# Designing a minibinder against bacterioferritin

Our target is bacterioferritin, with this sequence: MQGDKKVIEQLNTALLSELTAIAQYMTQSEICQGWGYKRLGDLTKARAIEEMKHAEGLIERIIFLDSIPAATIGLKPRFGANVQEQIEIDLKDEQDAVRDYNEAAKICDKAGDGGSRALFERMIGDEERHADFLEAQLHAIKELGVANYLAQQMGGK

We start from this minibinder: MKKFAREFLEQLLEILKRIGKKNPGKKDKLAEFLKKVFKNFSDEGDEEMVEEVLKYVMKFFER

Backbone model:
Amino acid sequence: MQGDKKVIEQLNTALLSELTAIAQYMTQSEICQGWGYKRLGDLTKARAIEEMKHAEGLIERIIFLDSIPAATIGLKPRFGANVQEQIEIDLKDEQDAVRDYNEAAKICDKAGDGGSRALFERMIGDEERHADFLEAQLHAIKELGVANYLAQQMGGK
Amino acid sequence: MKKFAREFLEQLLEILKRIGKKNPGKKDKLAEFLKKVFKNFSDEGDEEMVEEVLKYVMKFFER
């Protein structure tokens, strides 16, 4: 089925963001595991898996609309100097995704593409839940101090 | 970085295999996307690994 050009552009922009997020979270998970923060590493890996589901849905939708997914030129994962800085970066990225996907949903609705709109709306919900989780982590860091927070992330018990 | 790139490509490959199985008439477009992804990673200087992985993957999409 032939898709609207603006909708396909939004789907490809979202795909680049999701692939970037996957790269970012997979790398963070490996770093956390190597530092012994098993709990945080496992949670971050689970987040990467959720972003993979978003990417799968986006790729399948682009193909359904008779387009080819965009090249991955421009993946720019961002890494902080420590766990707290990384959580702040990830929260900003999730908040940007919520904003951008809300705009994409409006574009889909205006184009009469309900299937693409529904995909963005599901992704918005998932991104909002993760943003809430990240905000809770920053709150815990503030209340416990980073050392006590990290002690809770070592896992195993 | 090589471990990350390999794992990322493997996960992406599994996604594309699932989509291709569900949409067999779309395998050419999926193969085109995958070639672009591998080209980006081979520009990072890991060409030999990327080309070997691409060969095995393209066999799947040709079938």

Every structure and every effect on binding we discuss is a computer prediction, not a measurement.

## 1. F4K/K26R/F33S

We begin with F4K/K26R/F33S, which is expected to hurt binding badly. In the starting design, our parent sequence, binder F4 rests on target A23, binder K26 pairs with target D66, and binder F33 lies against target I59, P69 and T72. The mutant cannot be placed reliably on the target. Trading a large ring for serine at 33 is a plausible cause, though the mutations come together. We keep the parent sequence.

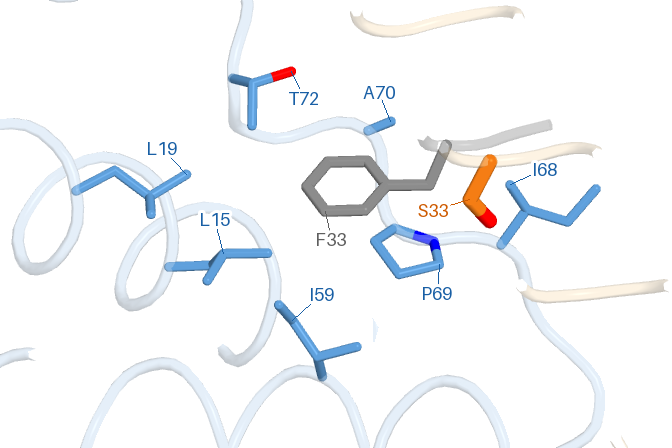
F33S near target I59, P69 and T72, with the old side chain gray, the new one orange and target residues blue. Throughout, dashed lines are the polar contacts of just the one model drawn; a bond that most other predictions lack is treated as absent in the text.

## 2. K3R/F8Y/I19M/K36R

K3R/F8Y/I19M/K36R is also expected to hurt severely, and we drop it. No dependable complex emerges, so we reason from the parent sequence. There, binder F8 sits among target L19, I22, M26 and L75, greasy surroundings that may not accommodate tyrosine's hydroxyl. But binder K3 and I19 also touch the target, so their replacements could share the blame.

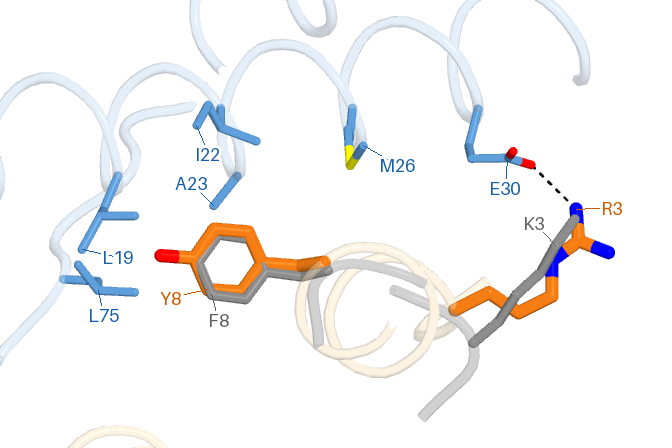
F8Y and K3R, with target L19, I22, M26, E30 and L75.

## 3. K3P/F4N

With K3P/F4N, we get a mutant that is expected to help. Binder position 3 gives up its salt bridge to target E30, and position 4 leaves target A23 to graze M26, T27 and E30. These contacts do not explain the gain. Perhaps proline and asparagine suit the start of the binder's first helix. This becomes the parent sequence.

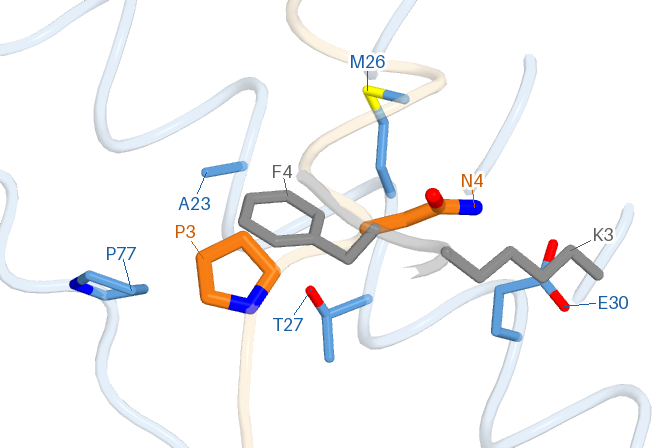
K3P and F4N beside target A23, M26, T27 and E30.

## 4. E7L/K26Y

E7L/K26Y is expected to make little difference. Leucine at binder position 7 stays on target M26, shedding both a repulsion from target E30 and a salt bridge to target K45, which may cancel out. In the second helix, binder Y26 still leans on target I63 and offers target D66 a hydrogen bond in place of a salt bridge. The parent sequence stands.

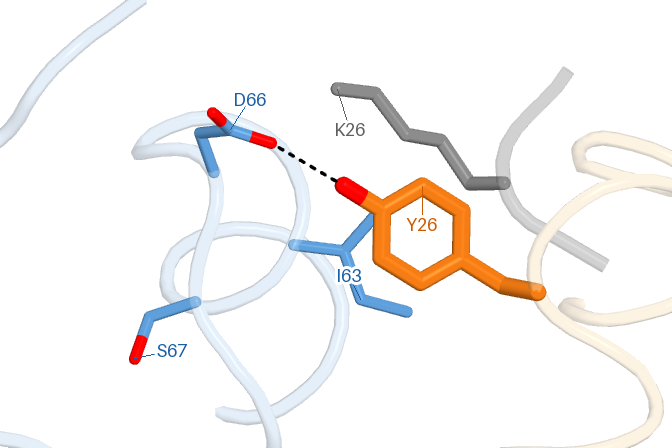
K26Y with target I63, D66 and S67.

## 5. K2M/P3A/K36Y/N40D

Now take K2M/P3A/K36Y/N40D, expected neither to help nor to hurt. Binder positions 2 and 3 have no lasting contact before or after. Position 36 only brushes target I68 and P69, and position 40 only brushes target T72, I73 and G74. The interface hardly changes, and we carry nothing forward.

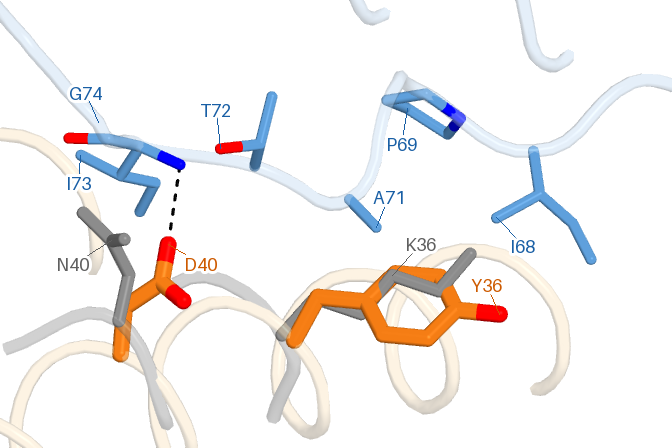
K36Y and N40D along target I68, P69, T72, I73 and G74.

## 6. Q11M/K26Y/K29E

Q11M/K26Y/K29E is expected to help. Where binder Q11 touches only target M52, methionine also reaches M26 and I49, laying a flexible, nonpolar chain across a nonpolar patch. Binder F8 and L12 now meet target M52 too. Binder Y26 hydrogen-bonds to target D66, while binder E29 keeps target I68 but leaves D66 and S67. Since K26Y brings no net gain in mutant 4, Q11M is an appealing explanation, though it is not isolated. All three enter the parent sequence.

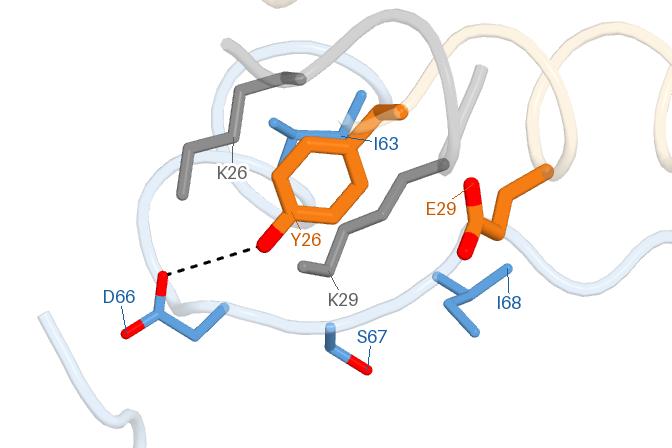
K26Y and K29E beside target I63, D66, S67 and I68.

## 7. Y26V/E29K

What about Y26V/E29K? This pair is expected to hurt. Binder V26 still touches target I63, but its side chain cannot hydrogen-bond to target D66, and binder position 29 rests on target I68 with either charge. Elsewhere, binder L12 and F33 lose target M52 and I59, respectively. Losing the tyrosine may be the larger cost. We adopt neither mutation.

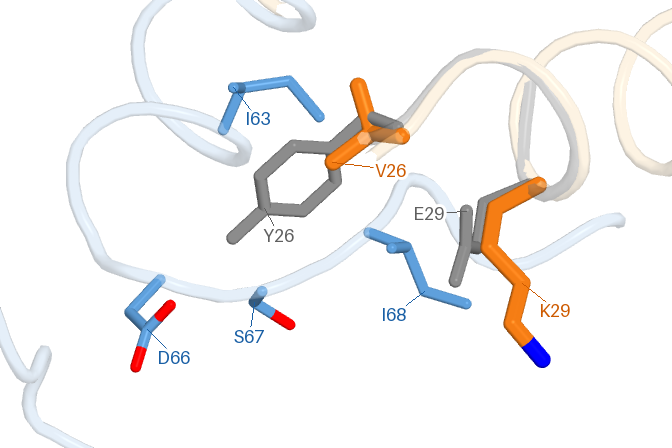
Y26V and E29K next to target I63, D66 and I68.

## 8. M1Y/M11V/K36F

M1Y/M11V/K36F is expected to hurt as well. Binder Y1 retains the contact with target I31, and binder F36 settles onto target A71. Binder V11, however, keeps only target M52, losing M26 and I49. Valine is short and a poor helix former, so it is our likeliest suspect. We stay with the parent sequence.

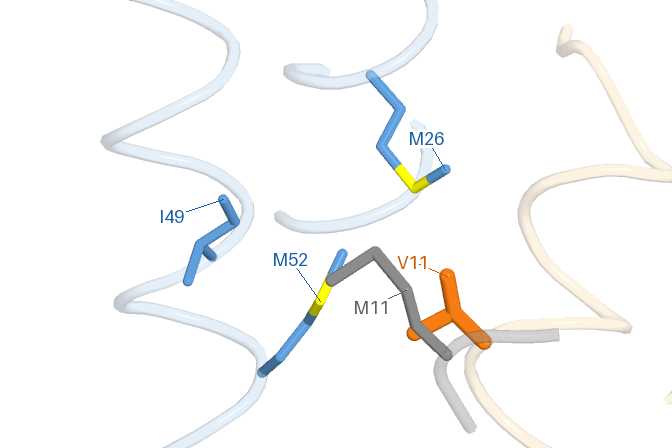
M11V facing target M26, I49 and M52.

## 9. M1D/N23I/E29P/F41L

Next comes M1D/N23I/E29P/F41L, expected to hurt a great deal. In the parent sequence, binder M1, N23 and E29 touch target I31, I63 and I68, respectively, and binder F41 touches target A23 and L75. The mutant has no trustworthy bound structure for comparison. Proline may disrupt the second helix, since it lacks a backbone hydrogen-bond donor, but that is a guess. We discard this mutant.

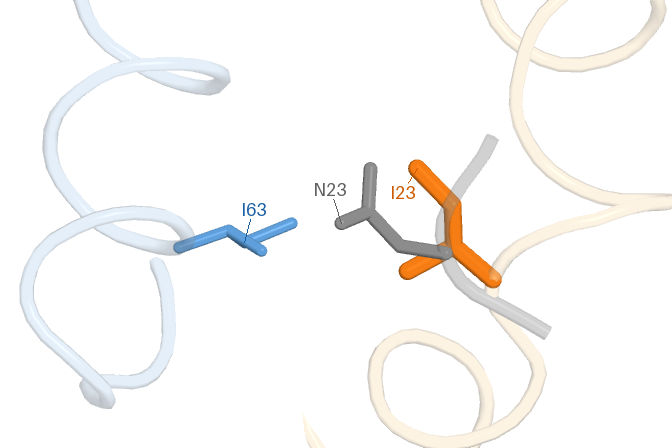
N23I near target I63, with the mutant overlaid on the pose of the parent sequence.

## 10. M1D/K2N/E7L

The combination M1D/K2N/E7L is expected to hurt. Binder D1 loses target I31, and binder N2 merely skims target E30. Binder L7 again removes both charge interactions, and binder M11 slips off target M26. Because E7L is tolerated in mutant 4, swapping a nonpolar contact for a charge at position 1 may matter more. The parent sequence is unchanged.

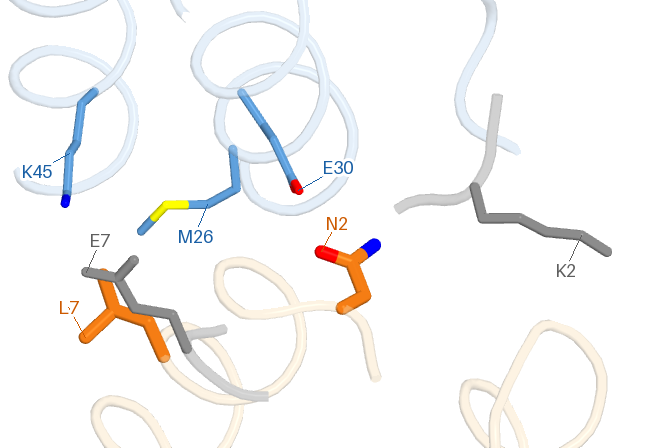
E7L and K2N with target M26, E30 and K45.

## 11. Y26F/F33K

Y26F/F33K is expected to hurt sharply, so we set it aside. No convincing bound arrangement is found. In the parent sequence, binder F33 nestles among target L15, I59, P69, A70 and A71, where a lysine's charge would probably be costly to bury. Y26F also removes the hydroxyl available to target D66. Still, the echo of mutant 1 suggests that position 33 needs hydrophobic bulk.

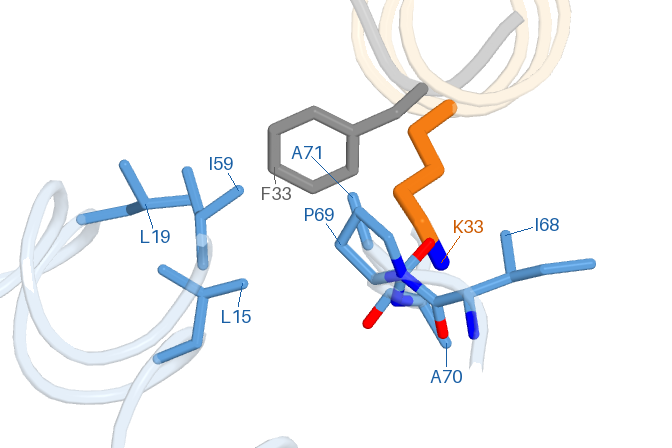
F33K among target L15, I59, P69, A70 and A71, with the mutant overlaid on the pose of the parent sequence.

## 12. P3Y/Y26M/K36L

We turn to P3Y/Y26M/K36L, which is expected to hurt. Binder Y3 finds no stable partner, although binder L36 gains target T72. Methionine at binder position 26 keeps target I63 but loses the bond to D66, and binder L30 comes away from target I63. As in mutant 7, nonpolar contact alone seems not to replace the tyrosine. We keep the parent sequence.

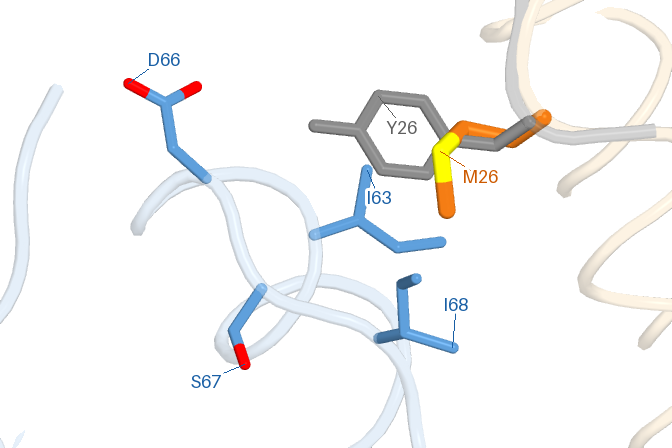
Y26M beside target I63, D66 and I68.

## 13. E7L/K36A/N40E

E7L/K36A/N40E is expected to leave binding about the same. Binder L7 loses its charge interactions and only grazes target M26. Binder A36 settles on target A71 as binder F33 leaves it. At binder position 40, hydrogen bonding to the backbone of target G74 and L75 gives way to contact with I73. These exchanges apparently balance, and we do not adopt them.

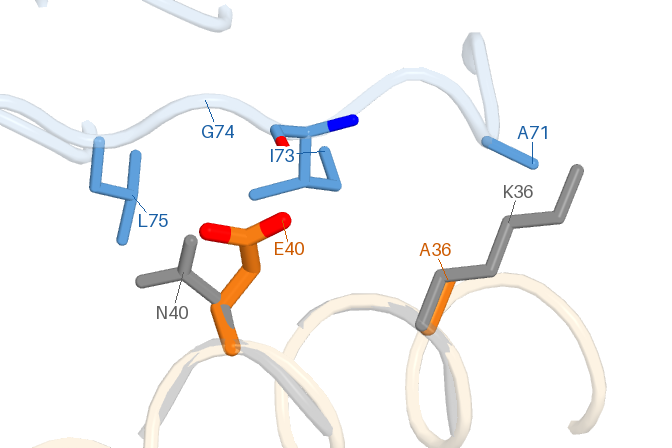
K36A and N40E along target A71, I73, G74 and L75.

## 14. K2N/A5L/K36A/F41L

Taken together, K2N/A5L/K36A/F41L is expected to help. Binder N2 hydrogen-bonds to target T27 and leans on E30, and binder A36 meets target A71. Binder L5 picks up target A23, which binder position 41 releases while holding target L75.

The unchanged binder N4 now hydrogen-bonds to target K45 and the backbone of target M26. Against this, binder E7 and M11 lose target M26, and binder K22 loses its salt bridge to target E60. A better-seated N-terminus may outweigh those losses, though no single mutation can claim the credit. This is our new parent sequence.

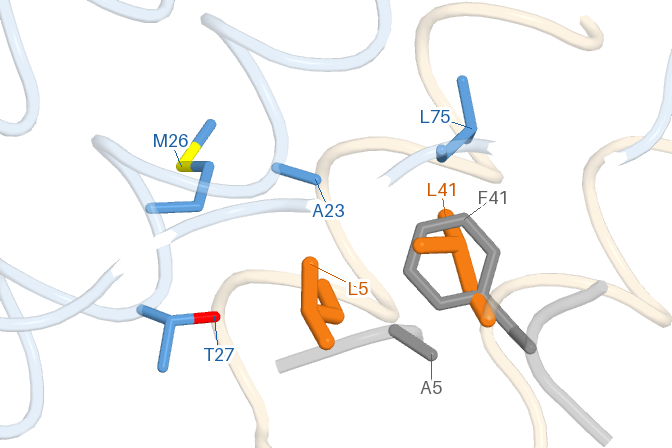
A5L and F41L with target A23, M26, T27 and L75.

## 15. N4L/E32L/L41Y

N4L/E32L/L41Y is expected to hurt. Binder L4 touches target T27 and E30 but forfeits asparagine's hydrogen bonds to target E30, K45 and the M26 backbone. Binder Y41 reaches target A23 while binder L5 and F8 lose it, and position 32 stays out of contact. Both the lost polar network and crowding by the tyrosine are plausible causes. The parent sequence stays.

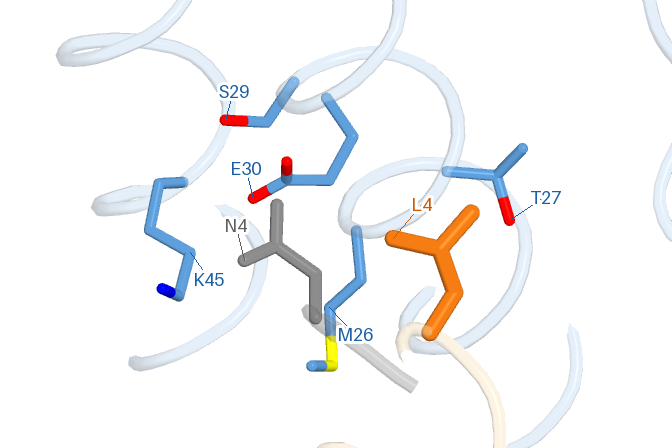
N4L among target M26, T27, E30 and K45.

## 16. L34G/N40E/M58D

L34G/N40E/M58D is expected to help. Binder E40 gives up a hydrogen bond to the backbone of target L75 but lies against both L75 and T72. Binder F33 gains target T72 and loses I59, and binder L41 gains target A23. Binder positions 34 and 58 have no lasting target contact either way, and N40E brings no net gain in mutant 13, so the contacts do not clearly explain this result. We keep all three mutations.

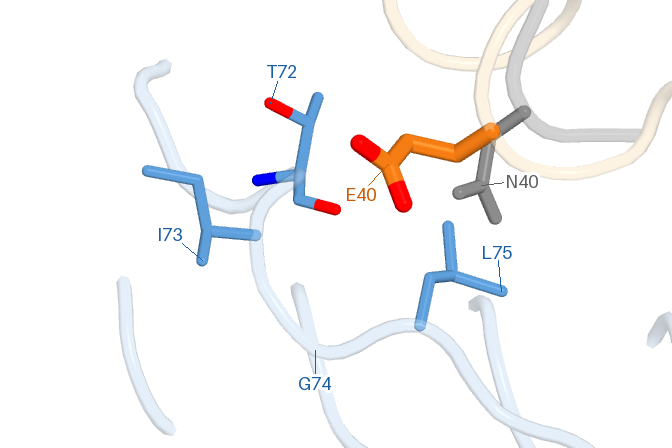
N40E beside target T72, I73, G74 and L75.

## What the predictions favor

Mutant 16 is our best design, predicted to bind far better than the start, with a confidently modelled interface. It collects K2N/K3P/F4N/A5L/Q11M/K26Y/K29E/L34G/K36A/N40E/F41L/M58D from mutants 3, 6, 14 and 16.

Here is its sequence: MNPNLREFLEMLLEILKRIGKKNPGYKDELAEFGKAVFKELSDEGDEEMVEEVLKYVDKFFER

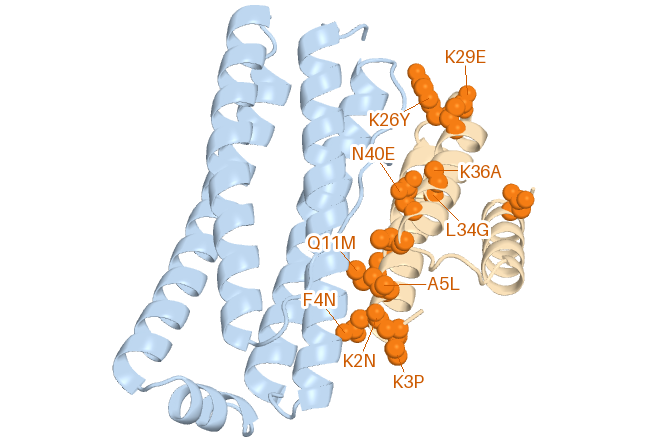
The whole final complex, with the target pale blue, the binder pale orange and side chains that differ from the start as orange spheres.

So what does this target want? The predictions favor a hydrophobic center, with binder F8 on target L19, I22, A23, M26 and M52, and binder F33 on target L15, L19, P69 and T72. Around these rings, they favor methionine at binder position 11, leucines at 5 and 41 near target A23, and nonpolar side chains at 16, 19 and 30 along target I59 and I63.

At the edges, they favor polar partners: binder N2 for target T27, binder N4 for target E30, K45 and the M26 backbone, and binder Y26, which covers target I63 while hydrogen-bonding to D66. Binder E7 and R18 retain salt bridges to target K45 and E56, respectively, though E7 appears replaceable.

Because the mutations come in groups, what to avoid remains an inference. The predictions disfavor binders with a small polar or charged residue at 33, tyrosine at 8, valine at 11, proline at 29 or aspartate at 1, and those that trade the hydrogen-bonding side chains at 4 and 26 for purely nonpolar ones.